# Sequence variants of a nanobody against Cutibacterium Cas2

Cas2 is a CRISPR-associated endoribonuclease, and our target comes from Cutibacterium. The site is a largely hydrophobic stretch of beta strands, together with neighboring loops and the end of the chain.

Target sequence: MSRQPDEMAYLIAYDIVDDRRRDMVAKVLGGYGNRVQYSVFIVVCTKAALLRLRRKLTGVIDCEEDSILVALLGPDGGADLSVDWIGRSRRVFDDAPVIV

Starting nanobody: DVQLVESGGGLVQAGGSLRLSCAASEFTGSFVYYWWGRQAPGKGREWVSGIIEAIGWTAYASSVKGRFTISRDNAKNTLYLQMNNLKPEDTALYYCAKFDILITRPGSIDVYQYWGQGTQVTVSS

A model of the two together, with the target as the first chain:
Amino acid sequence: MSRQPDEMAYLIAYDIVDDRRRDMVAKVLGGYGNRVQYSVFIVVCTKAALLRLRRKLTGVIDCEEDSILVALLGPDGGADLSVDWIGRSRRVFDDAPVIV
Amino acid sequence: DVQLVESGGGLVQAGGSLRLSCAASEFTGSFVYYWWGRQAPGKGREWVSGIIEAIGWTAYASSVKGRFTISRDNAKNTLYLQMNNLKPEDTALYYCAKFDILITRPGSIDVYQYWGQGTQVTVSS
């Protein structure tokens, strides 16, 4: 029941500079998927729905300051998982863990 | 630093079973996605199975669906792949991988990818 034919699983995480925009991004994502962590959602939807979500998010964020990671999971995401960014792109680190 | 260590590979007859393990570092980020990949001799890397435990999401490549089961033991930070009814075409180096998201305040999201070295599975005819 959690997935239909032609639905994909997307991992969406965000770093939004402004508190108000950050709340709006969370609201938009809450209409599409499930929060799994602070600023991290999983969205199971069609590719067409994802395109609509991207448009909605682009209208909410500041593309110069804000970043939204979108990763396609599962077979269509491939074995070499890569990320796509809305707004400002960020670095993906391959090396050492963060030690706190 | 080693973040992921696979074990449980070996030589097995067609129709047999193996259980792969992937021991992960306990010091993970705020959110993590785990998956298994494989690379057969002379071929590209193929995604096999992935898991997001927080929402009960699992998925499988069509070539292994019904034969393989992914699971995770939260207490041990260990990822498993139970492989049943193995076929010669399942012969490959199997590796686990994870995608960590660390969220710090104020305002930085850090994204990390980690890869294991792999464990060899050989299915003889």
């Amino acid at each position: 029941m959690s997935r239909q034919p032609d639905e994909m699983a997307y991992l969406i995480a965000y770093d939004i500079v402004d508190d108000r925009r950050r709340d709006m991004v969370a609201k938009v994502l809450g209409g599409y998927g499930n929060r799994v962590q602070y600023s991290v959602f999983i969205v199971v939807c069609t590719k067409a729905a994802l395109l609509r979500l991207r448009r909605k998010l682009t209208g909410v964020i500041d593309c110069e300051e804000d970043s939204i990671l979108v990763a396609l999971l599962g077979p269509d995401g491939g074995a070499d998982l890569s990320v796509d960014w809305i707004g400002r792109s960020r670095r993906v680190f391959d090396d050492a863990p963060v030690i706190v | 630093d080693v973040q992921l260590v696979e074990s449980g590979g070996g030589l097995v007859q067609a129709g047999g079973s193996l259980r792969l393990s992937c021991a992960a570092s306990e010091f993970t980020g705020s959110f993590v996605y785990y998956w298994w990949g494989r690379q057969a001799p002379g071929k590209g890397r193929e995604w096999v199975s992935g898991i997001i435990e927080a929402i009960g999401w699992t998925a499988y490549a069509s070539s292994v669906k019904g034969r393989f089961t992914i699971s995770r033991d939260n207490a041990k930070n260990t990822l498993y792949l139970q492989m049943n009814n193995l076929k010669p075409e399942d012969t490959a180096l199997y590796y686990c991988a994870k995608f960590d998201i660390l969220i710090t305040r104020p305002g930085s999201i850090d994204v990390y990818q980690y890869w294991g070295q792999g464990t060899q599975v050989t299915v003889s005819s």

Every structure and outcome here is computed rather than measured. Residues are numbered sequentially along each chain, without an antibody numbering scheme. Each trial mutates the best sequence so far, called the working design, and is compared with it.

## Trial 1: Y33F

The nanobody's Tyr33, in CDR1, rests against target Leu73 and Leu81. Removing its hydroxyl is computed to be unfavorable, so tyrosine stays. Phe33 keeps only the Leu73 contact, suggesting that the hydroxyl helps position the ring.

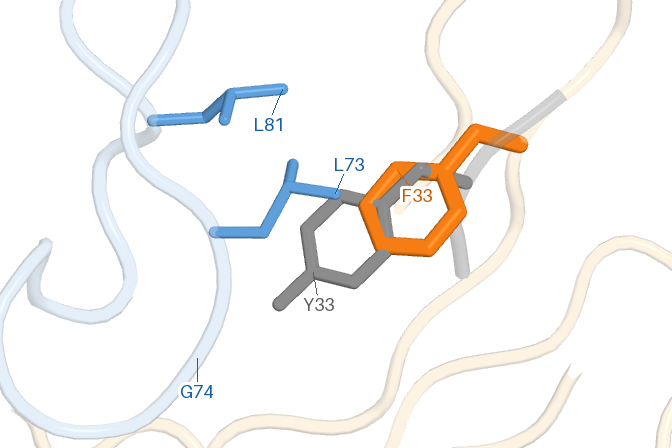
Y33F, with the old side chain gray, the new one orange, and target Leu73, Gly74 and Leu81 blue. In every panel, a dashed line is a polar contact in that particular model; a bond that most other predictions lack is treated as absent in the text.

## Trial 2: G107Q

Gly107 in CDR3 only grazes target Asp15. With glutamine the score is essentially unchanged, and glycine remains. Gln107 meets target Arg22 and hydrogen-bonds to Tyr38, Ser39 and the Tyr14 backbone, but those bonds may merely repay the cost of displacing water.

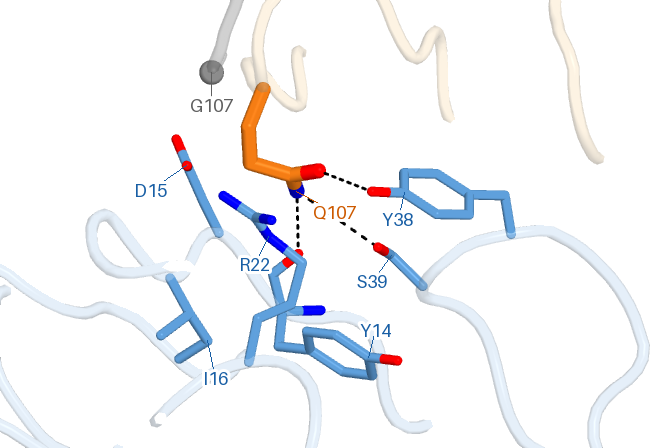
G107Q among target Tyr14, Asp15, Arg22, Tyr38 and Ser39.

## Trial 3: F31I/W57F

Phe31 in CDR1 covers target Leu11, Val36 and Val40, while Trp57 in CDR2 touches Ala9 and Leu73. Shrinking both is computed to be neutral, and neither mutation is kept. Ile31 contacts target Gln37 and Val40, and Phe57 retains tryptophan's partners, so these hydrophobic substitutes seem adequate together.

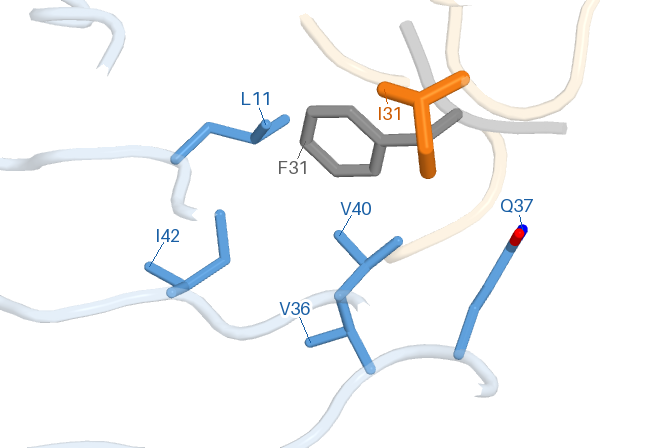
F31I beside target Leu11, Val36, Gln37 and Val40.

## Trial 4: W57Y/F99V

Binder Trp57 lies against target Ala9 and Leu73, and Phe99 in CDR3 spans Leu11, Leu69, Leu81 and Val83. The modelled interface deteriorates, and the pair is dropped. Tyr57 touches target Ala9 and Val44, while Val99 reaches only Leu81. An underfilled hydrophobic patch is plausible, though either mutation could be responsible.

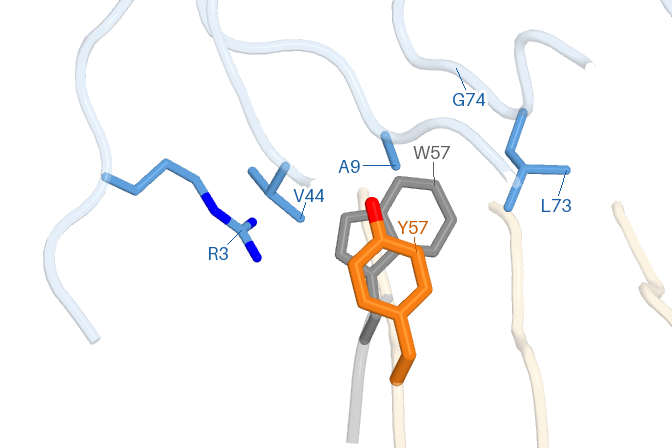
W57Y near target Ala9, Val44 and Leu73.

## Trial 5: R105F/Y112N

In CDR3, Arg105 brushes target Tyr38 and Tyr112 leans on Phe93. The variant scores about level with the working design and is set aside. Phe105 finds target Arg22, Asn112 still touches Phe93, and binder Trp115 gains contacts with target Asp95 and Pro97, all without evident benefit.

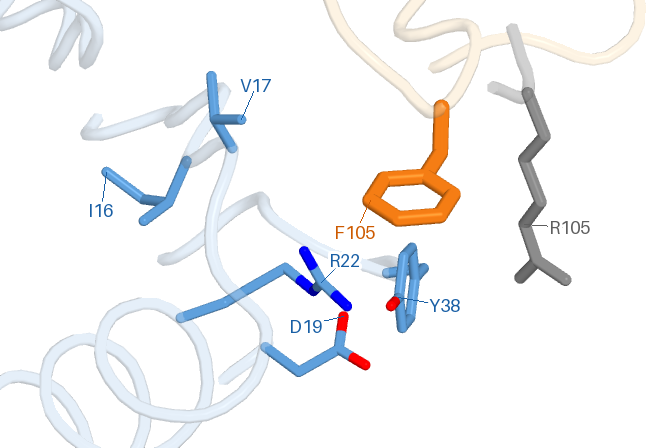
R105F with target Asp19, Arg22 and Tyr38.

## Trial 6: I109L

Ile109 in CDR3 sits against target Ala13 and Asp15. Its isomer leucine is superior by the score and enters the working design. Leu109 keeps both partners and adds target Tyr14 and Trp85. Branching farther from the backbone probably fits the same nonpolar volume more snugly against these strands.

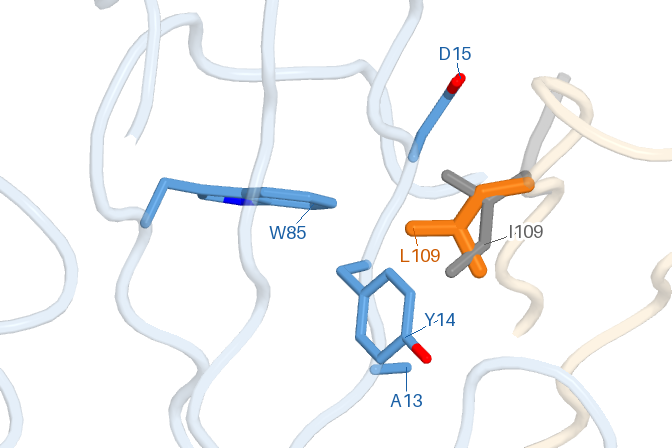
I109L among target Ala13, Tyr14, Asp15 and Trp85.

## Trial 7: P106L/D110R

Also in CDR3, Pro106 contacts target Tyr38, and Asp110 scarcely reaches Phe93. The modelled interface improves, and both mutations are carried forward. Leu106 has no lasting partner, but Arg110 lies against target Phe93. Hydrogen bonds appear from binder Tyr33 to the target's Gly74 backbone, and from the binder's Leu109 backbone to target Asp15. The loop may settle better, or arginine may suit the target's acidic tail; the effects cannot be separated.

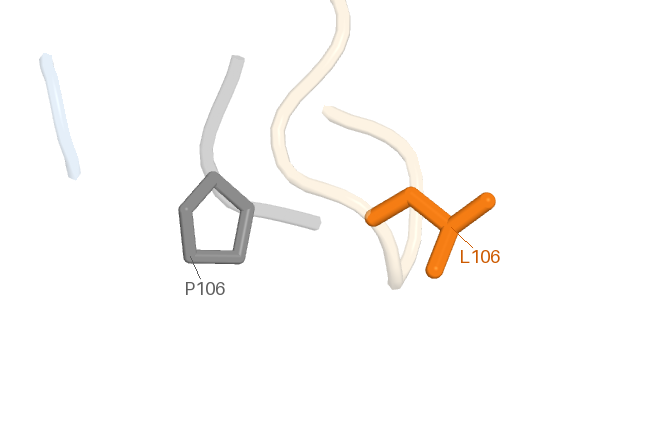
P106L, with the old binder laid onto the new pose and no target residue close enough to draw.

## Trial 8: E26V/I101M

Glu26 in CDR1 has no consistent target contact, whereas Ile101 in CDR3 touches target Leu11 and Val40. This pair is inferior by the score and is discarded. Val26 remains unengaged, and Met101 adds target Ala13, so the contacts do not explain the decline.

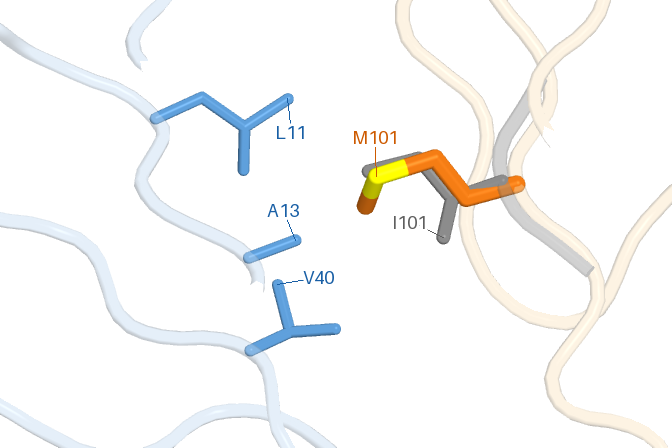
I101M beside target Leu11, Ala13 and Val40.

## Trial 9: F31Y/L109V

Binder Phe31 covers target Leu11, Val36 and Val40, and binder Leu109 meets Ala13, Tyr14, Asp15 and Trp85. Changing both is computed to be strongly unfavorable, and the working design stands. The variant cannot be placed reliably, so its contacts are unknown. A hydroxyl in a nonpolar patch, valine's shorter reach, or both may be at fault.

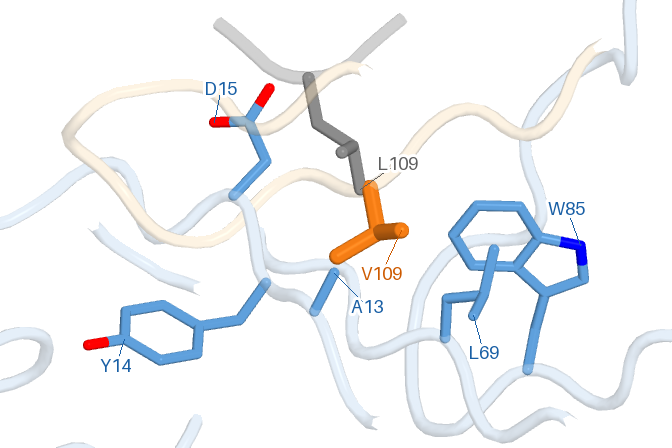
L109V laid onto the earlier design's pose, near target Ala13, Tyr14, Asp15 and Trp85.

## Trial 10: S108N/Y112M

Within CDR3, Ser108 skims target Asp15, and Tyr112 now touches Phe93 and Pro97. The modelled interface deteriorates, so neither mutation stays. Asn108 remains peripheral, Met112 loses target Pro97, and binder Phe27, Arg110 and Tyr114 also shed contacts with the target's tail. A looser hold there may account for the result.

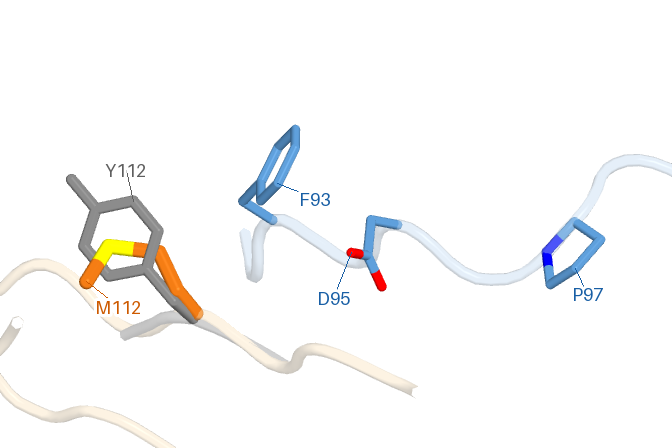
Y112M alongside target Phe93, Asp95 and Pro97.

## Trial 11: F31T/L109Y

Threonine replaces the binder ring over target Leu11, Val36 and Val40, while tyrosine replaces the leucine beside target Ala13, Tyr14, Asp15 and Trp85. By the score, the result is far inferior, and it is dropped. Tyr109 keeps those neighbors and forms hydrogen bonds with target Ala13 and Arg90, but Thr31 only brushes Gln37 and the nanobody shifts position. Lost hydrophobic cover and added bulk could both contribute.

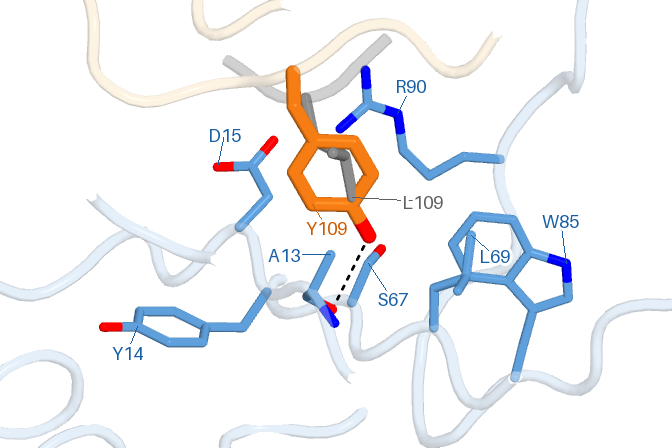
L109Y among target Ala13, Tyr14, Asp15, Trp85 and Arg90.

## Trial 12: I101M

Binder Ile101, against target Leu11 and Val40, now changes alone. Methionine is computed to be unfavorable, and isoleucine remains. Met101 again adds target Ala13, but binder contacts elsewhere with target Phe93 and Pro97 are lost. The stiffer, branched isoleucine may support CDR3's shape better.

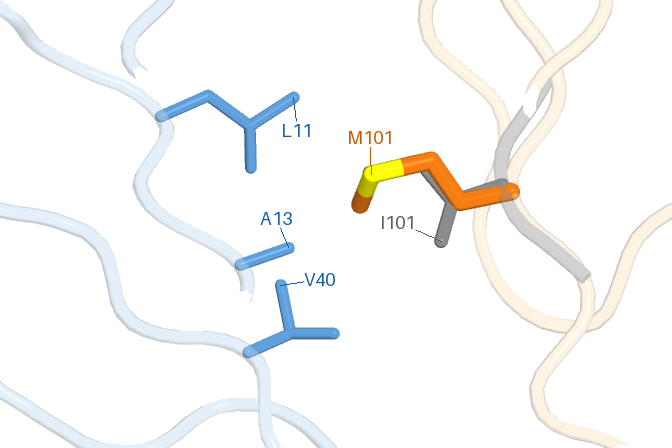
I101M with target Leu11, Ala13 and Val40.

## Trial 13: D100E

Asp100 in CDR3 has no regular partner on the target. Lengthening it makes little difference to the score, so aspartate stays. Glu100 is equally unengaged and carries the same charge, which probably explains the tolerance. The tail contacts lost in the previous trial vanish here too, so they are a poor explanation for that decline.

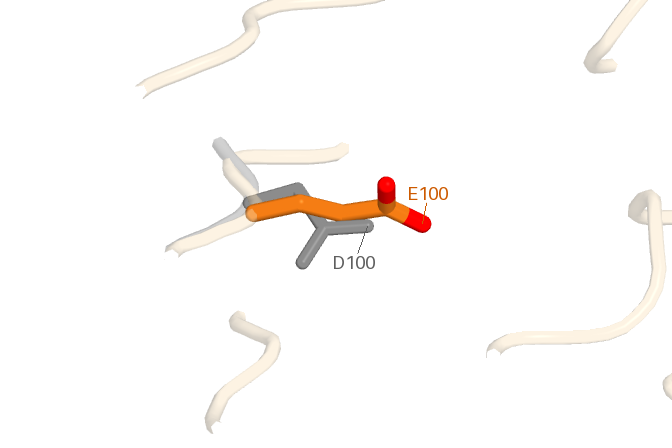
D100E, with no target residue near enough to show.

## Trial 14: I52L/V111A

Ile52 in CDR2 makes only glancing contact with target Ile42 and Leu73. Val111 in CDR3 touches target Leu69, Trp85 and Val92 and pairs with the Phe93 backbone. The modelled interface improves, and the working design takes both mutations.

Leu52 settles against target Ile42 and Leu73. Ala111 retains Val92 and the backbone hydrogen bond, while binder Ile101 picks up target Leu69. Leucine may fit better and alanine may ease crowding, but neither is tested alone.

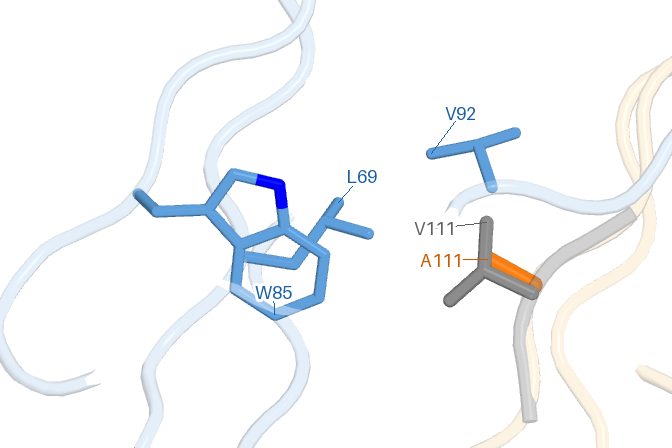
V111A near target Leu69, Trp85 and Val92.

## Trial 15: F31S

Binder Phe31 now covers target Leu11, Val36, Val40 and Ile42. Serine is inferior by the score and is not adopted. Ser31 gives up that whole cluster and only grazes target Gln37. Because it changes alone, this is the most direct evidence that the position benefits from hydrophobic bulk.

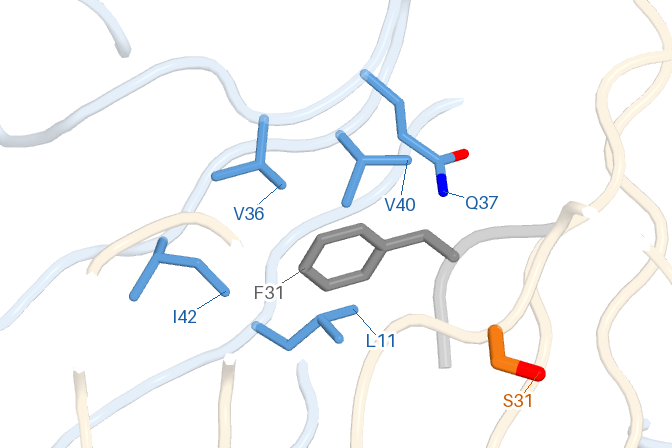
F31S among target Leu11, Val36, Gln37, Val40 and Ile42.

## Trial 16: F31N/Y112V

Binder Phe31, over the same cluster, changes along with Tyr112, which touches target Phe93. The modelled interface deteriorates sharply, and the pair is rejected. Asn31 hydrogen-bonds to target Gln37 and the Val36 backbone but loses Leu11, Val40 and Ile42. Val112 contacts target Phe93 and Asp95. Polar bonds seem a poor exchange for nonpolar burial, although Y112V may share the blame.

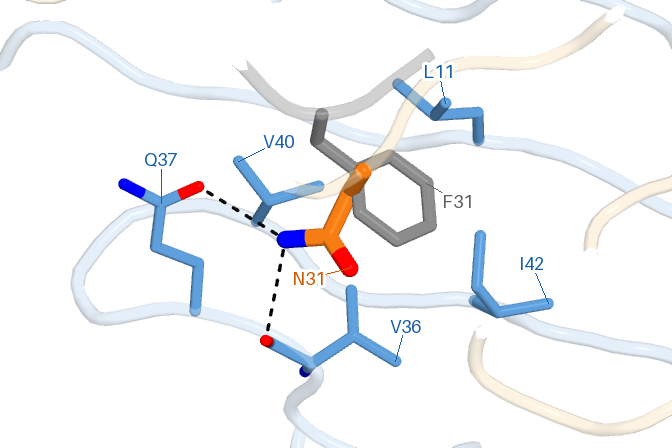
F31N beside target Leu11, Val36, Gln37, Val40 and Ile42.

## The resulting design: I52L/P106L/I109L/D110R/V111A

The best design in the series comes from trial 14. It is far superior to the start by the score, and its interface is predicted with confidence.

Final sequence: DVQLVESGGGLVQAGGSLRLSCAASEFTGSFVYYWWGRQAPGKGREWVSGILEAIGWTAYASSVKGRFTISRDNAKNTLYLQMNNLKPEDTALYYCAKFDILITRLGSLRAYQYWGQGTQVTVSS

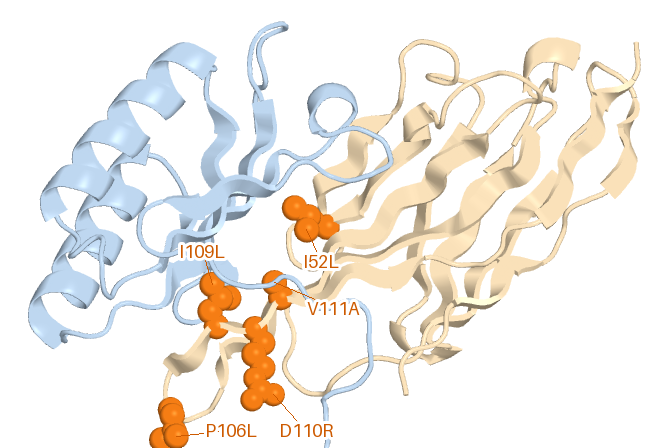
The whole final complex, with the target pale blue, the binder pale orange and side chains that differ from the start as orange spheres.

## What this target wants from a binder

The predictions favor hydrophobic cover over the Cas2 strands. Binder position 31 calls for a sizable nonpolar side chain, and Phe99 appears to serve a similar role. Shape matters too: leucine is preferred to isoleucine at 109, isoleucine to methionine at 101, and Leu52 with Ala111 is favored as a pair.

Around this core, the models favor binder Tyr33 with its hydroxyl, and Leu106 together with Arg110. They retain backbone hydrogen bonds from binder positions 111 and 113 to target Phe93, plus a salt bridge from framework Arg45 to target Asp80, whose importance is untested.

The predictions argue against small or polar residues at binder position 31 and, less certainly because those mutations come in pairs, against shrinking Phe99 or resizing Leu109. Extra contacts at the rim do not by themselves improve predicted binding.